# Shaping a helical minibinder against a DUF2634 protein

The target was a DUF2634 domain-containing protein from the Terrabacteria group; the sequence used may represent one domain of it.

Target sequence: MSFSIAIENGDIAIQGDHFKLVDGTEKLTQDLTVWLKERFQSDRFHPQYGSTLDNYIGGVISSVTVYEIESEVNRVLRNYQSIQVKKFREDPSKFSPAEILAEITNISSNVYYDYLEVYIYFKTYQGTNGKIKLDVSVG

Starting binder: SDEYLKKLALKIARILYKERRFILRLIDKYGPKFFSKEEVEYIKKKVRFFYIVLIRKVLMFLQYGPP

A model of the two together, with the target as the first chain:
Amino acid sequence: MSFSIAIENGDIAIQGDHFKLVDGTEKLTQDLTVWLKERFQSDRFHPQYGSTLDNYIGGVISSVTVYEIESEVNRVLRNYQSIQVKKFREDPSKFSPAEILAEITNISSNVYYDYLEVYIYFKTYQGTNGKIKLDVSVG
Amino acid sequence: SDEYLKKLALKIARILYKERRFILRLIDKYGPKFFSKEEVEYIKKKVRFFYIVLIRKVLMFLQYGPP
């Protein structure tokens, strides 16, 4: 079984003297969110991690940029899934079906004057549903 | 063993978390001398996210091995 440390309000969560831990679908949701926020190729030892979504900060929102952002979200999730399947094959005992990305069910966006809200819906191998809300700030 | 590696990962995470707290306190103490309040908060946000990513990579490495 694998775990991570919970992130709350943009920071590491502490419960008393201990880290608050997450596993299963909560871990997956959090992992995908962090990968979407980490800059692609910023870590030479993990060149496949992260996204290019930072490239849109300060830019103009158009139908083209919305398409590009949604395509990048899809790429990041597919890349995470690919790495996850590789690690699963190496040691299946490290995983539960609730933490494995099975399907991206929908990616949709709401456009505002100074930012884009991206909603990402997904399903795990356990059939549980997950949701990510991602804000992409412009200007 | 797996249990040993999980305990080691959490020990390393605690050390990194304490380092992060120290750095954030220094930024609060000295940052306003050089930067606006908005810039200080931006730098702190970047420091927090840097440590989130670093701690998570330590956890992934010790639980799953290298990528």
């Amino acid at each position: 079984m694998s775990f991570s440390i919970a992130i709350e309000n943009g920071d590491i969560a502490i419960q008393g003297d201990h880290f608050k831990l997450v596993d299963g679908t909560e871990k997956l949701t959090q992992d995908l969110t962090v990968w979407l926020k980490e800059r692609f190729q910023s870590d030479r030892f993990h060149p496949q991690y992260g996204s290019t979504l930072d490239n849109y900060i300060g830019g103009v929102i158009s139908s083209v940029t919305v398409y590009e952002i949604e395509s990048e979200v899809n790429r990041v999730l597919r890349n995470y899934q690919s790495i996850q399947v590789k690690k699963f094959r190496e040691d299946p005992s490290k995983f539960s079906p609730a933490e494995i990305l099975a399907e991206i069910t929908n990616i949709s966006s709401n456009v505002y004057y100074d930012y884009l809200e991206v909603y990402i819906y997904f399903k795990t191998y356990q059939g549980t549903n997950g949701k990510i809300k991602l804000d992409v700030s412009v200007g | 063993s797996d249990e040993y590696l999980k305990k080691l990962a959490l020990k390393i995470a605690r050390i990194l978390y304490k380092e992060r707290r120290f750095i954030l306190r220094l930024i609060d103490k000295y940052g306003p001398k050089f930067f606006s309040k908005e810039e200080v908060e931006y730098i702190k946000k970047k420091v927090r996210f840097f440590y989130i990513v670093l701690i998570r990579k330590v956890l992934m490495f010790l639980q799953y091995g290298p990528p």

The site combined the target's N-terminal loops, including hydrophobic F3, I5, I12 and F19 and acidic D11, with a partly helical region bearing D31, E38, D43, Y49 and K87. The 67-residue binder laid its first helix along the N-terminal loops, while its second reached both regions.

All structures and binding changes described here were predicted by a computational model, and none was measured. Each candidate was made from, and compared with, the best design at that point, called the template. Replacements always refer to binder residues.

## The acidic patches and their neighbors

The first candidate, Y17E+K57I, was predicted to bind worse. Binder Y17 had rested against target I12, I14 and F19, and glutamate lost I12 while bringing a charge to this hydrophobic patch. On the second helix, isoleucine gave up the salt bridges from K57 to target E38 and D43. Either loss could have been responsible.

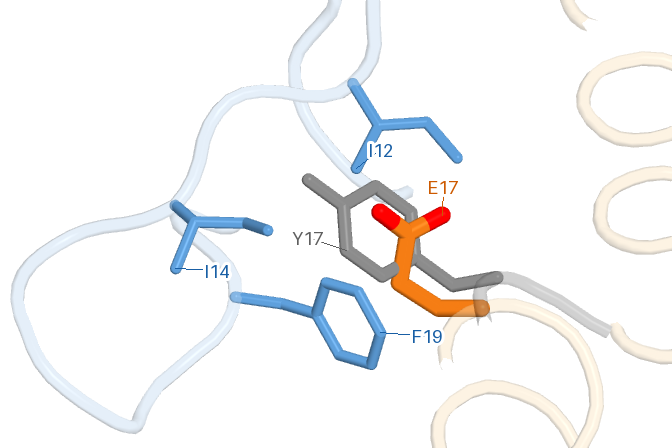
Y17E beside target I12, I14 and F19, with the old side chain in gray, the new one in orange and target residues in blue. In every panel, a dashed line is a polar contact in that particular model; a bond that most other predictions lack is treated as absent in the text.

For R20Q, the model expected binding to rise. Glutamine only grazed target D11, with which the arginine had formed a salt bridge. Binder R21 took up that pairing, and binder R48 lost its own. Thinning a cluster of arginines around one carboxylate may have eased repulsion among them. This candidate became the template.

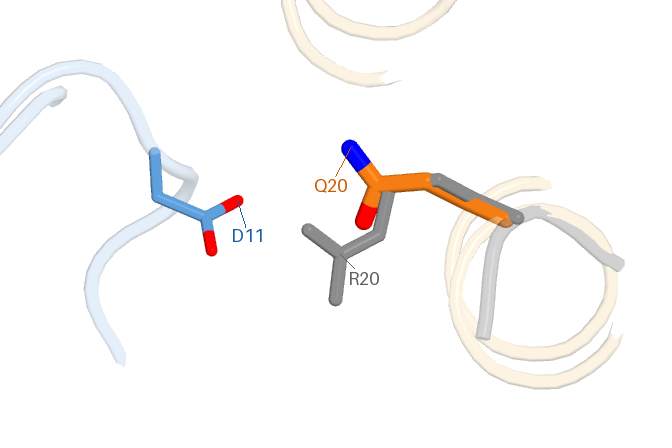
R20Q near target D11.

L10F+R56H seemed, in the model, to diminish affinity. On the first helix, phenylalanine kept the leucine's contact with target F3 but exchanged I5 for F19 and L21. On the second, histidine traded a salt bridge to target D31 for hydrogen bonds to D31 and Y49. The pair alone could not show which change was costly.

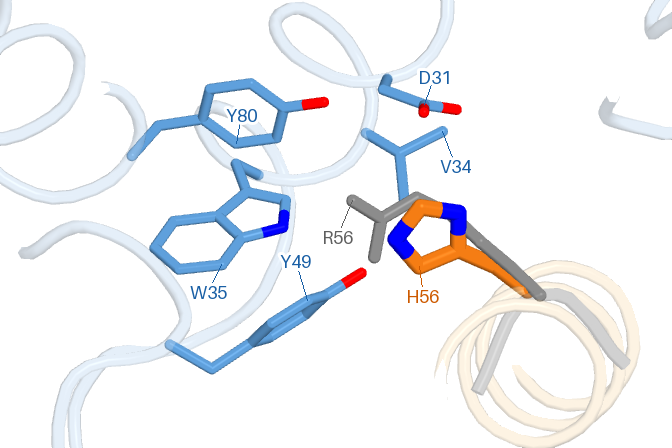
R56H among target D31, V34, W35, Y49 and Y80.

## The second helix and the tail

The prediction for I52L+I55K+K57L was severely impaired binding. The model could not place this binder reliably, so its new contacts were unknown. In the template, I52 had nestled against target I7, D11 and I12, I55 had brushed I5 and I12, and K57 had paired with E38 and D43. Adding charge beside hydrophobic residues while removing it beside acids plausibly suited neither surface.

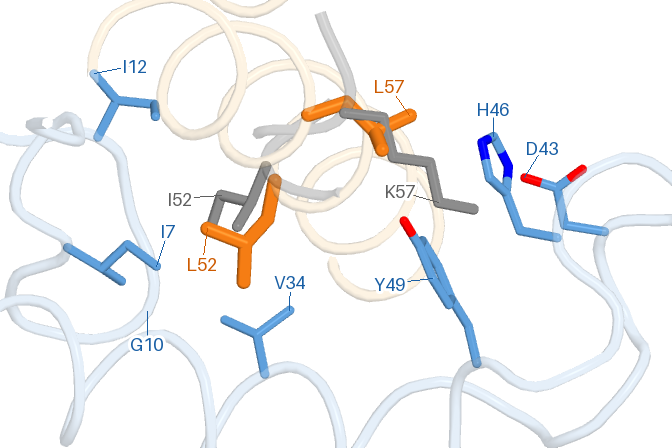
I52L and K57L, with the variant laid onto the earlier design's pose, near target I7, I12, V34, D43 and Y49.

After R56H alone, the binder was expected to bind much as before. Histidine lay against target D31 and Y49, apparently making up for the arginine's salt bridge to D31 and contact with V34. This suggested that L10F, alone or in combination, had caused the earlier decline. The template retained R56.

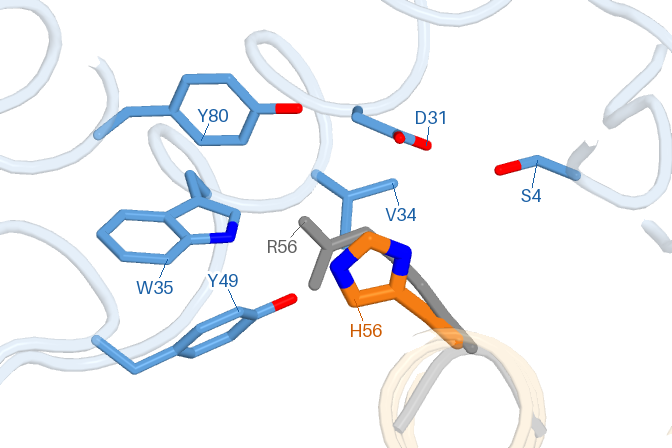
R56H with target D31, V34, W35, Y49 and Y80.

Relative to the template, P67V was predicted to bind about the same. The terminal proline had leaned on target H46. Valine touched target K87 and made backbone hydrogen bonds to H46 and Y49, but contacts at a mobile chain end may be worth little, and proline stayed.

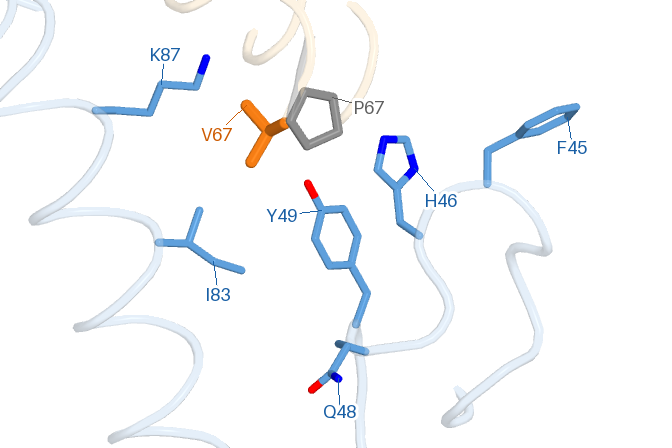
P67V near target H46, Y49 and K87.

## Along the target's N-terminal loops

With A9F+L59Q, predicted binding improved. Alanine on the first helix had made no lasting contact, whereas phenylalanine reached target M1, F3 and I5. On the second helix, L59 had covered target F3, S4 and I5; glutamine instead touched M1 and hydrogen-bonded to the F3 backbone. An extended segment offers both hydrophobic side chains and free backbone groups, so the changes may have been complementary. Both entered the template.

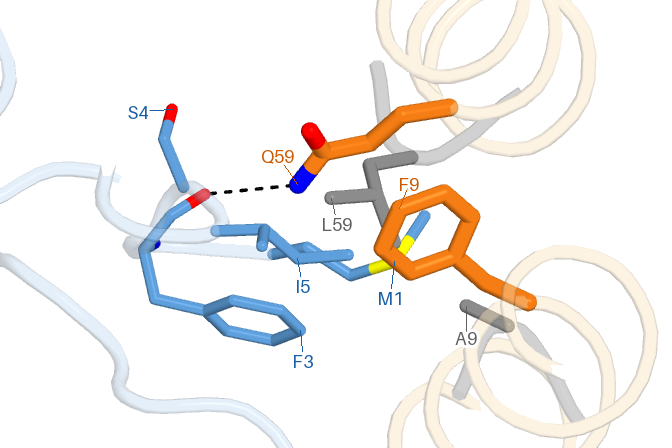
L59Q and A9F beside target M1, F3, S4 and I5.

For L10Q+R21K, the model expected binding to fall sharply. Binder L10 had only skimmed target F3 and F19, and glutamine's contacts were similarly faint. Lysine failed to keep the salt bridge from R21 to target D11, and binder Q20 lost its hydrogen bond there too. Weaker engagement of D11 was a plausible cause, though a polar residue at position 10 may also have contributed.

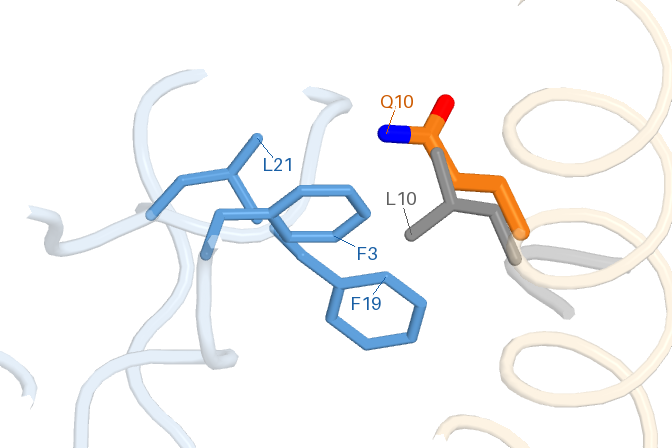
L10Q near target F3, F19 and L21.

R14H seemed to leave predicted affinity intact and was not retained. Histidine preserved the contact with target F19 but lost the arginine's hydrogen bond to the backbone of target D17, suggesting that this bond was dispensable.

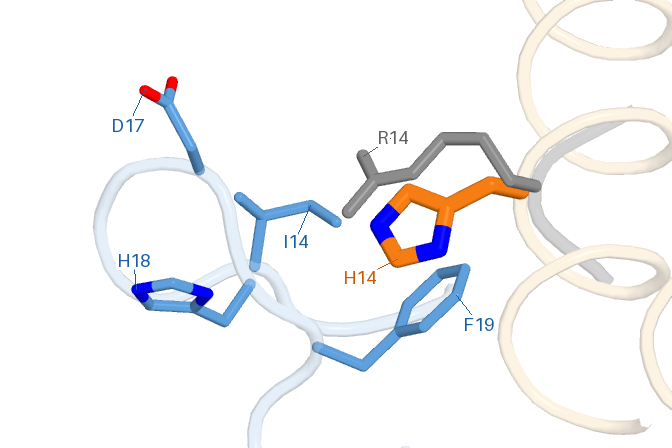
R14H beside target I14, D17, H18 and F19.

## Charged contacts of the second helix

The model's result for F49R+K57F was impaired binding. Binder F49 had lain against target K37 and E38; arginine formed a salt bridge with E38 and a hydrogen bond with Q41. Phenylalanine at 57, however, found no stable partner. The new polar contacts apparently did not repay the loss of the ring at 49 and of the lysine's salt bridges to target E38 and D43.

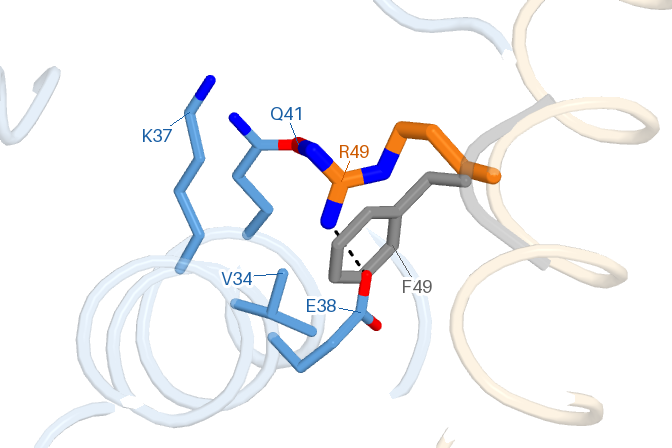
F49R among target V34, K37, E38 and Q41.

After L5D+R48A, the binder was expected to bind far more loosely. Position 5 on the first helix barely reached target M1 with either side chain. Alanine at 48 gave up the arginine's contact with target D11 and merely grazed G10, while binder Q20 lost its hydrogen bond to D11. These modest changes did not fully explain so large a decline; aspartate may also have destabilized the helix.

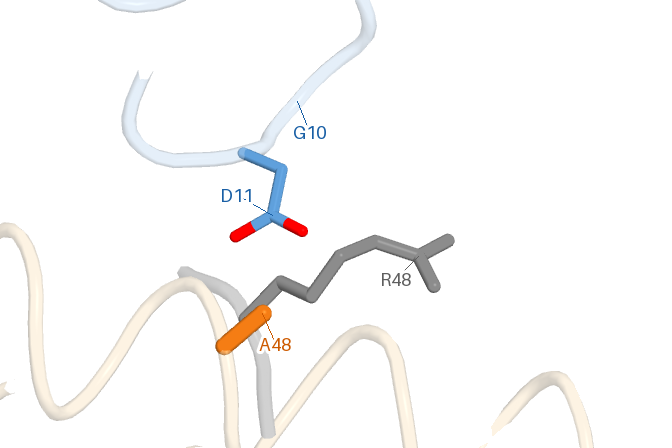
R48A near target G10 and D11.

Relative to the template, K57F+P67L was predicted to bind worse. This time phenylalanine met target D43, F45 and H46, while the terminal leucine touched H46 and I83 and formed a backbone hydrogen bond with F45. The salt bridges from K57 were again absent. Every candidate lacking that lysine had fared worse, consistent with a need for positive charge, although none had changed it alone.

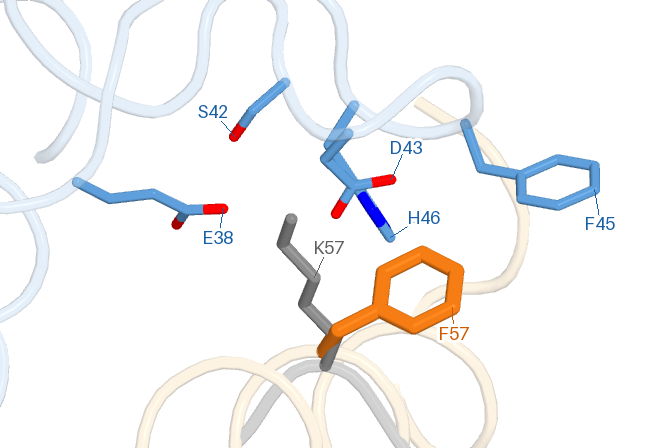
K57F beside target E38, D43, F45 and H46.

## The end of the second helix and its surroundings

With E38K+Q59N+Q63K, predicted binding worsened greatly. Binder position 38 had no steady contact before or after. Asparagine at 59 shifted the backbone hydrogen bond from target F3 to I5, and lysine at 63 left target M1 to form a salt bridge with E99 and hydrogen bonds with S2 and the K94 backbone. Meanwhile, binder K6 and F9 both lost target F3. Uncovering that ring may have outweighed the polar gains.

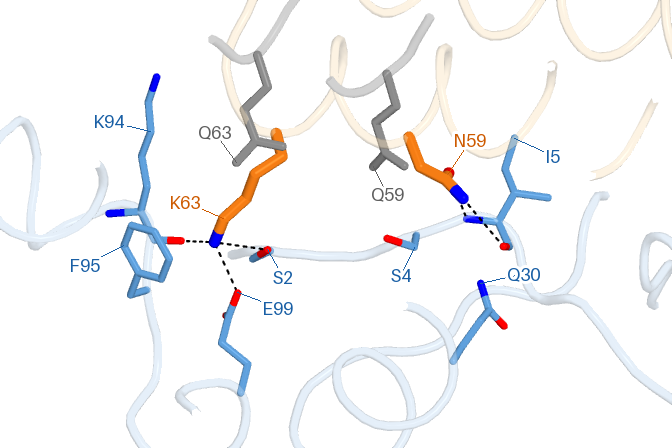
Q63K and Q59N near target S2, S4, I5, K94, F95 and E99.

For R48Q+Y64Q, the model expected binding to hold. Unlike alanine, glutamine at 48 stayed against target D11 and hydrogen-bonded to it, suggesting that a neutral polar residue could serve. Glutamine at 64 exchanged the tyrosine's packing against target K87 and F95 for a backbone hydrogen bond to K87. Opposing effects could not be excluded, and neither replacement was kept.

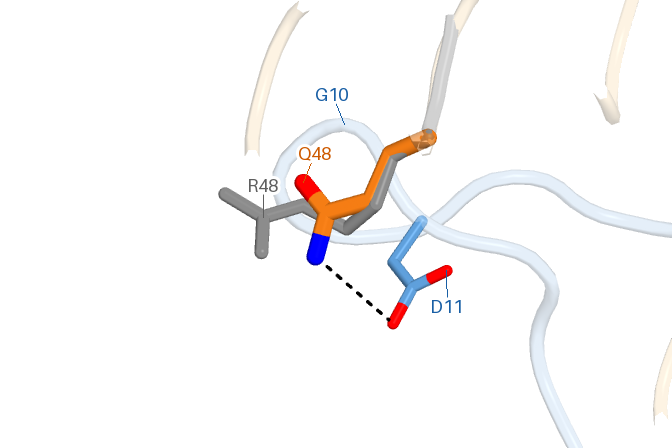
R48Q beside target G10 and D11.

M60F+Q63E seemed to leave computed affinity about the same. Phenylalanine exchanged the methionine's contact with target Y49 for W35, H46 and I83, a reasonable setting for an aromatic ring. Glutamate stayed against target M1 and added a hydrogen bond to its backbone. The extra contacts brought no evident net benefit, and the template stood.

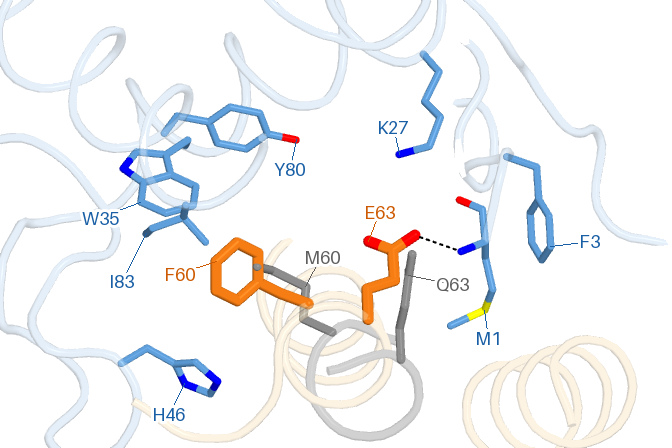
M60F and Q63E near target M1, F3, W35, H46 and I83.

The prediction for R14V+R56H+Q63W was improved binding. Valine on the first helix kept the contact with target F19. Binder R56 had paired with target D31 but also sat close to the like charge of K27; histidine avoided that repulsion, stayed against D31 and hydrogen-bonded to Y49 and Y80. Tryptophan left target M1 for S2, F3 and F95, placing a broad ring between aromatic partners.

Since R56H had been neutral on an earlier template, tryptophan was a plausible contributor, but no candidate isolated it. All three replacements were carried forward.

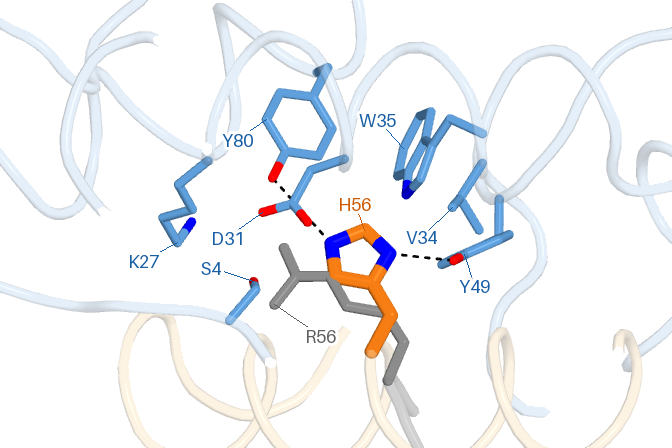
R56H among target K27, D31, V34, W35, Y49 and Y80.

After Y64Q, the binder was expected to bind far more weakly. In this template, Y64 lay against target I83, Q84, K87 and F95 and hydrogen-bonded to Q84. Glutamine offered only a backbone hydrogen bond to K87. The same replacement had been tolerated alongside R48Q, when the tyrosine was less extensively engaged, so its importance probably depended on its surroundings. Tyrosine stayed.

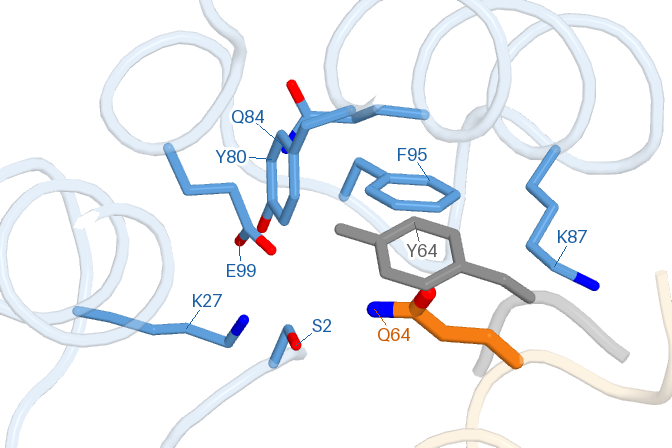
Y64Q near target Y80, Q84, K87 and F95.

Relative to the template, M60H was predicted to bind worse. Methionine now fitted among target W35, Y49, Y80 and I83. Histidine kept only W35 and I83, and binder H56 lost its hydrogen bond to target Y80. Given the earlier tolerance of phenylalanine, polarity seemed a likelier problem than the ring shape. Methionine was retained.

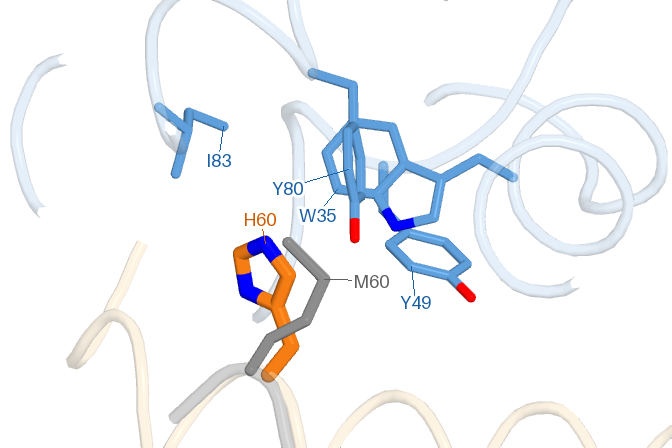
M60H among target W35, Y49, Y80 and I83.

## The assembled interface

The best design combined A9F+R14V+R20Q+R56H+L59Q+Q63W. It was predicted to bind far better than the starting binder, with a confidently modelled interface.

Final binder: SDEYLKKLFLKIAVILYKEQRFILRLIDKYGPKFFSKEEVEYIKKKVRFFYIVLIHKVQMFLWYGPP

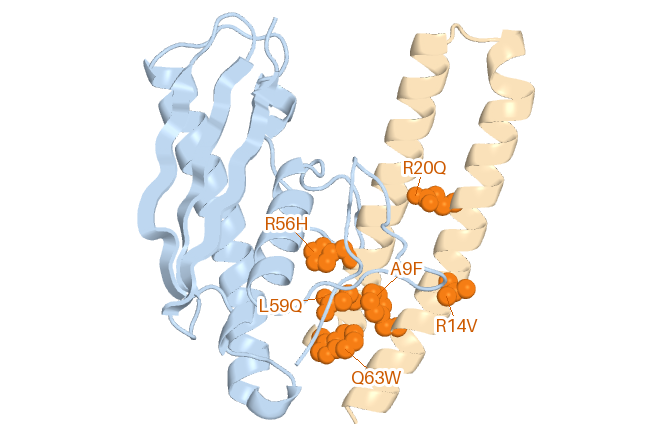
The final complex, with the target in pale blue, the binder in pale orange and side chains that differ from the start as orange spheres.

The predictions favored hydrophobic cover for the target's N-terminal loops: binder F9 and L10 at target F3, Y17 at I12, I14 and F19, and I52 at I7. Binder Q59 added a hydrogen bond to the F3 backbone, and W63 linked target F3 with F95. Most of these preferences came from combined replacements and remained tentative.

The best single-replacement evidence supported glutamine over arginine at binder position 20, a nonpolar side chain at 60 against target W35, Y49, Y80 and I83, and tyrosine at 64 once it engaged target I83, Q84, K87 and F95. Beside the target's acids, the model favored R21 and a long polar residue at 48 for D11, and K57 for D43. Histidine at 56 suited the target's tyrosines, while positions 14 and 67 appeared permissive.

The predictions argued against crowding arginines around target D11, stripping that residue of partners, removing the positive charge at binder position 57, and putting polar side chains into the hydrophobic patches. New salt bridges did not rescue the candidates that also gave up aromatic packing.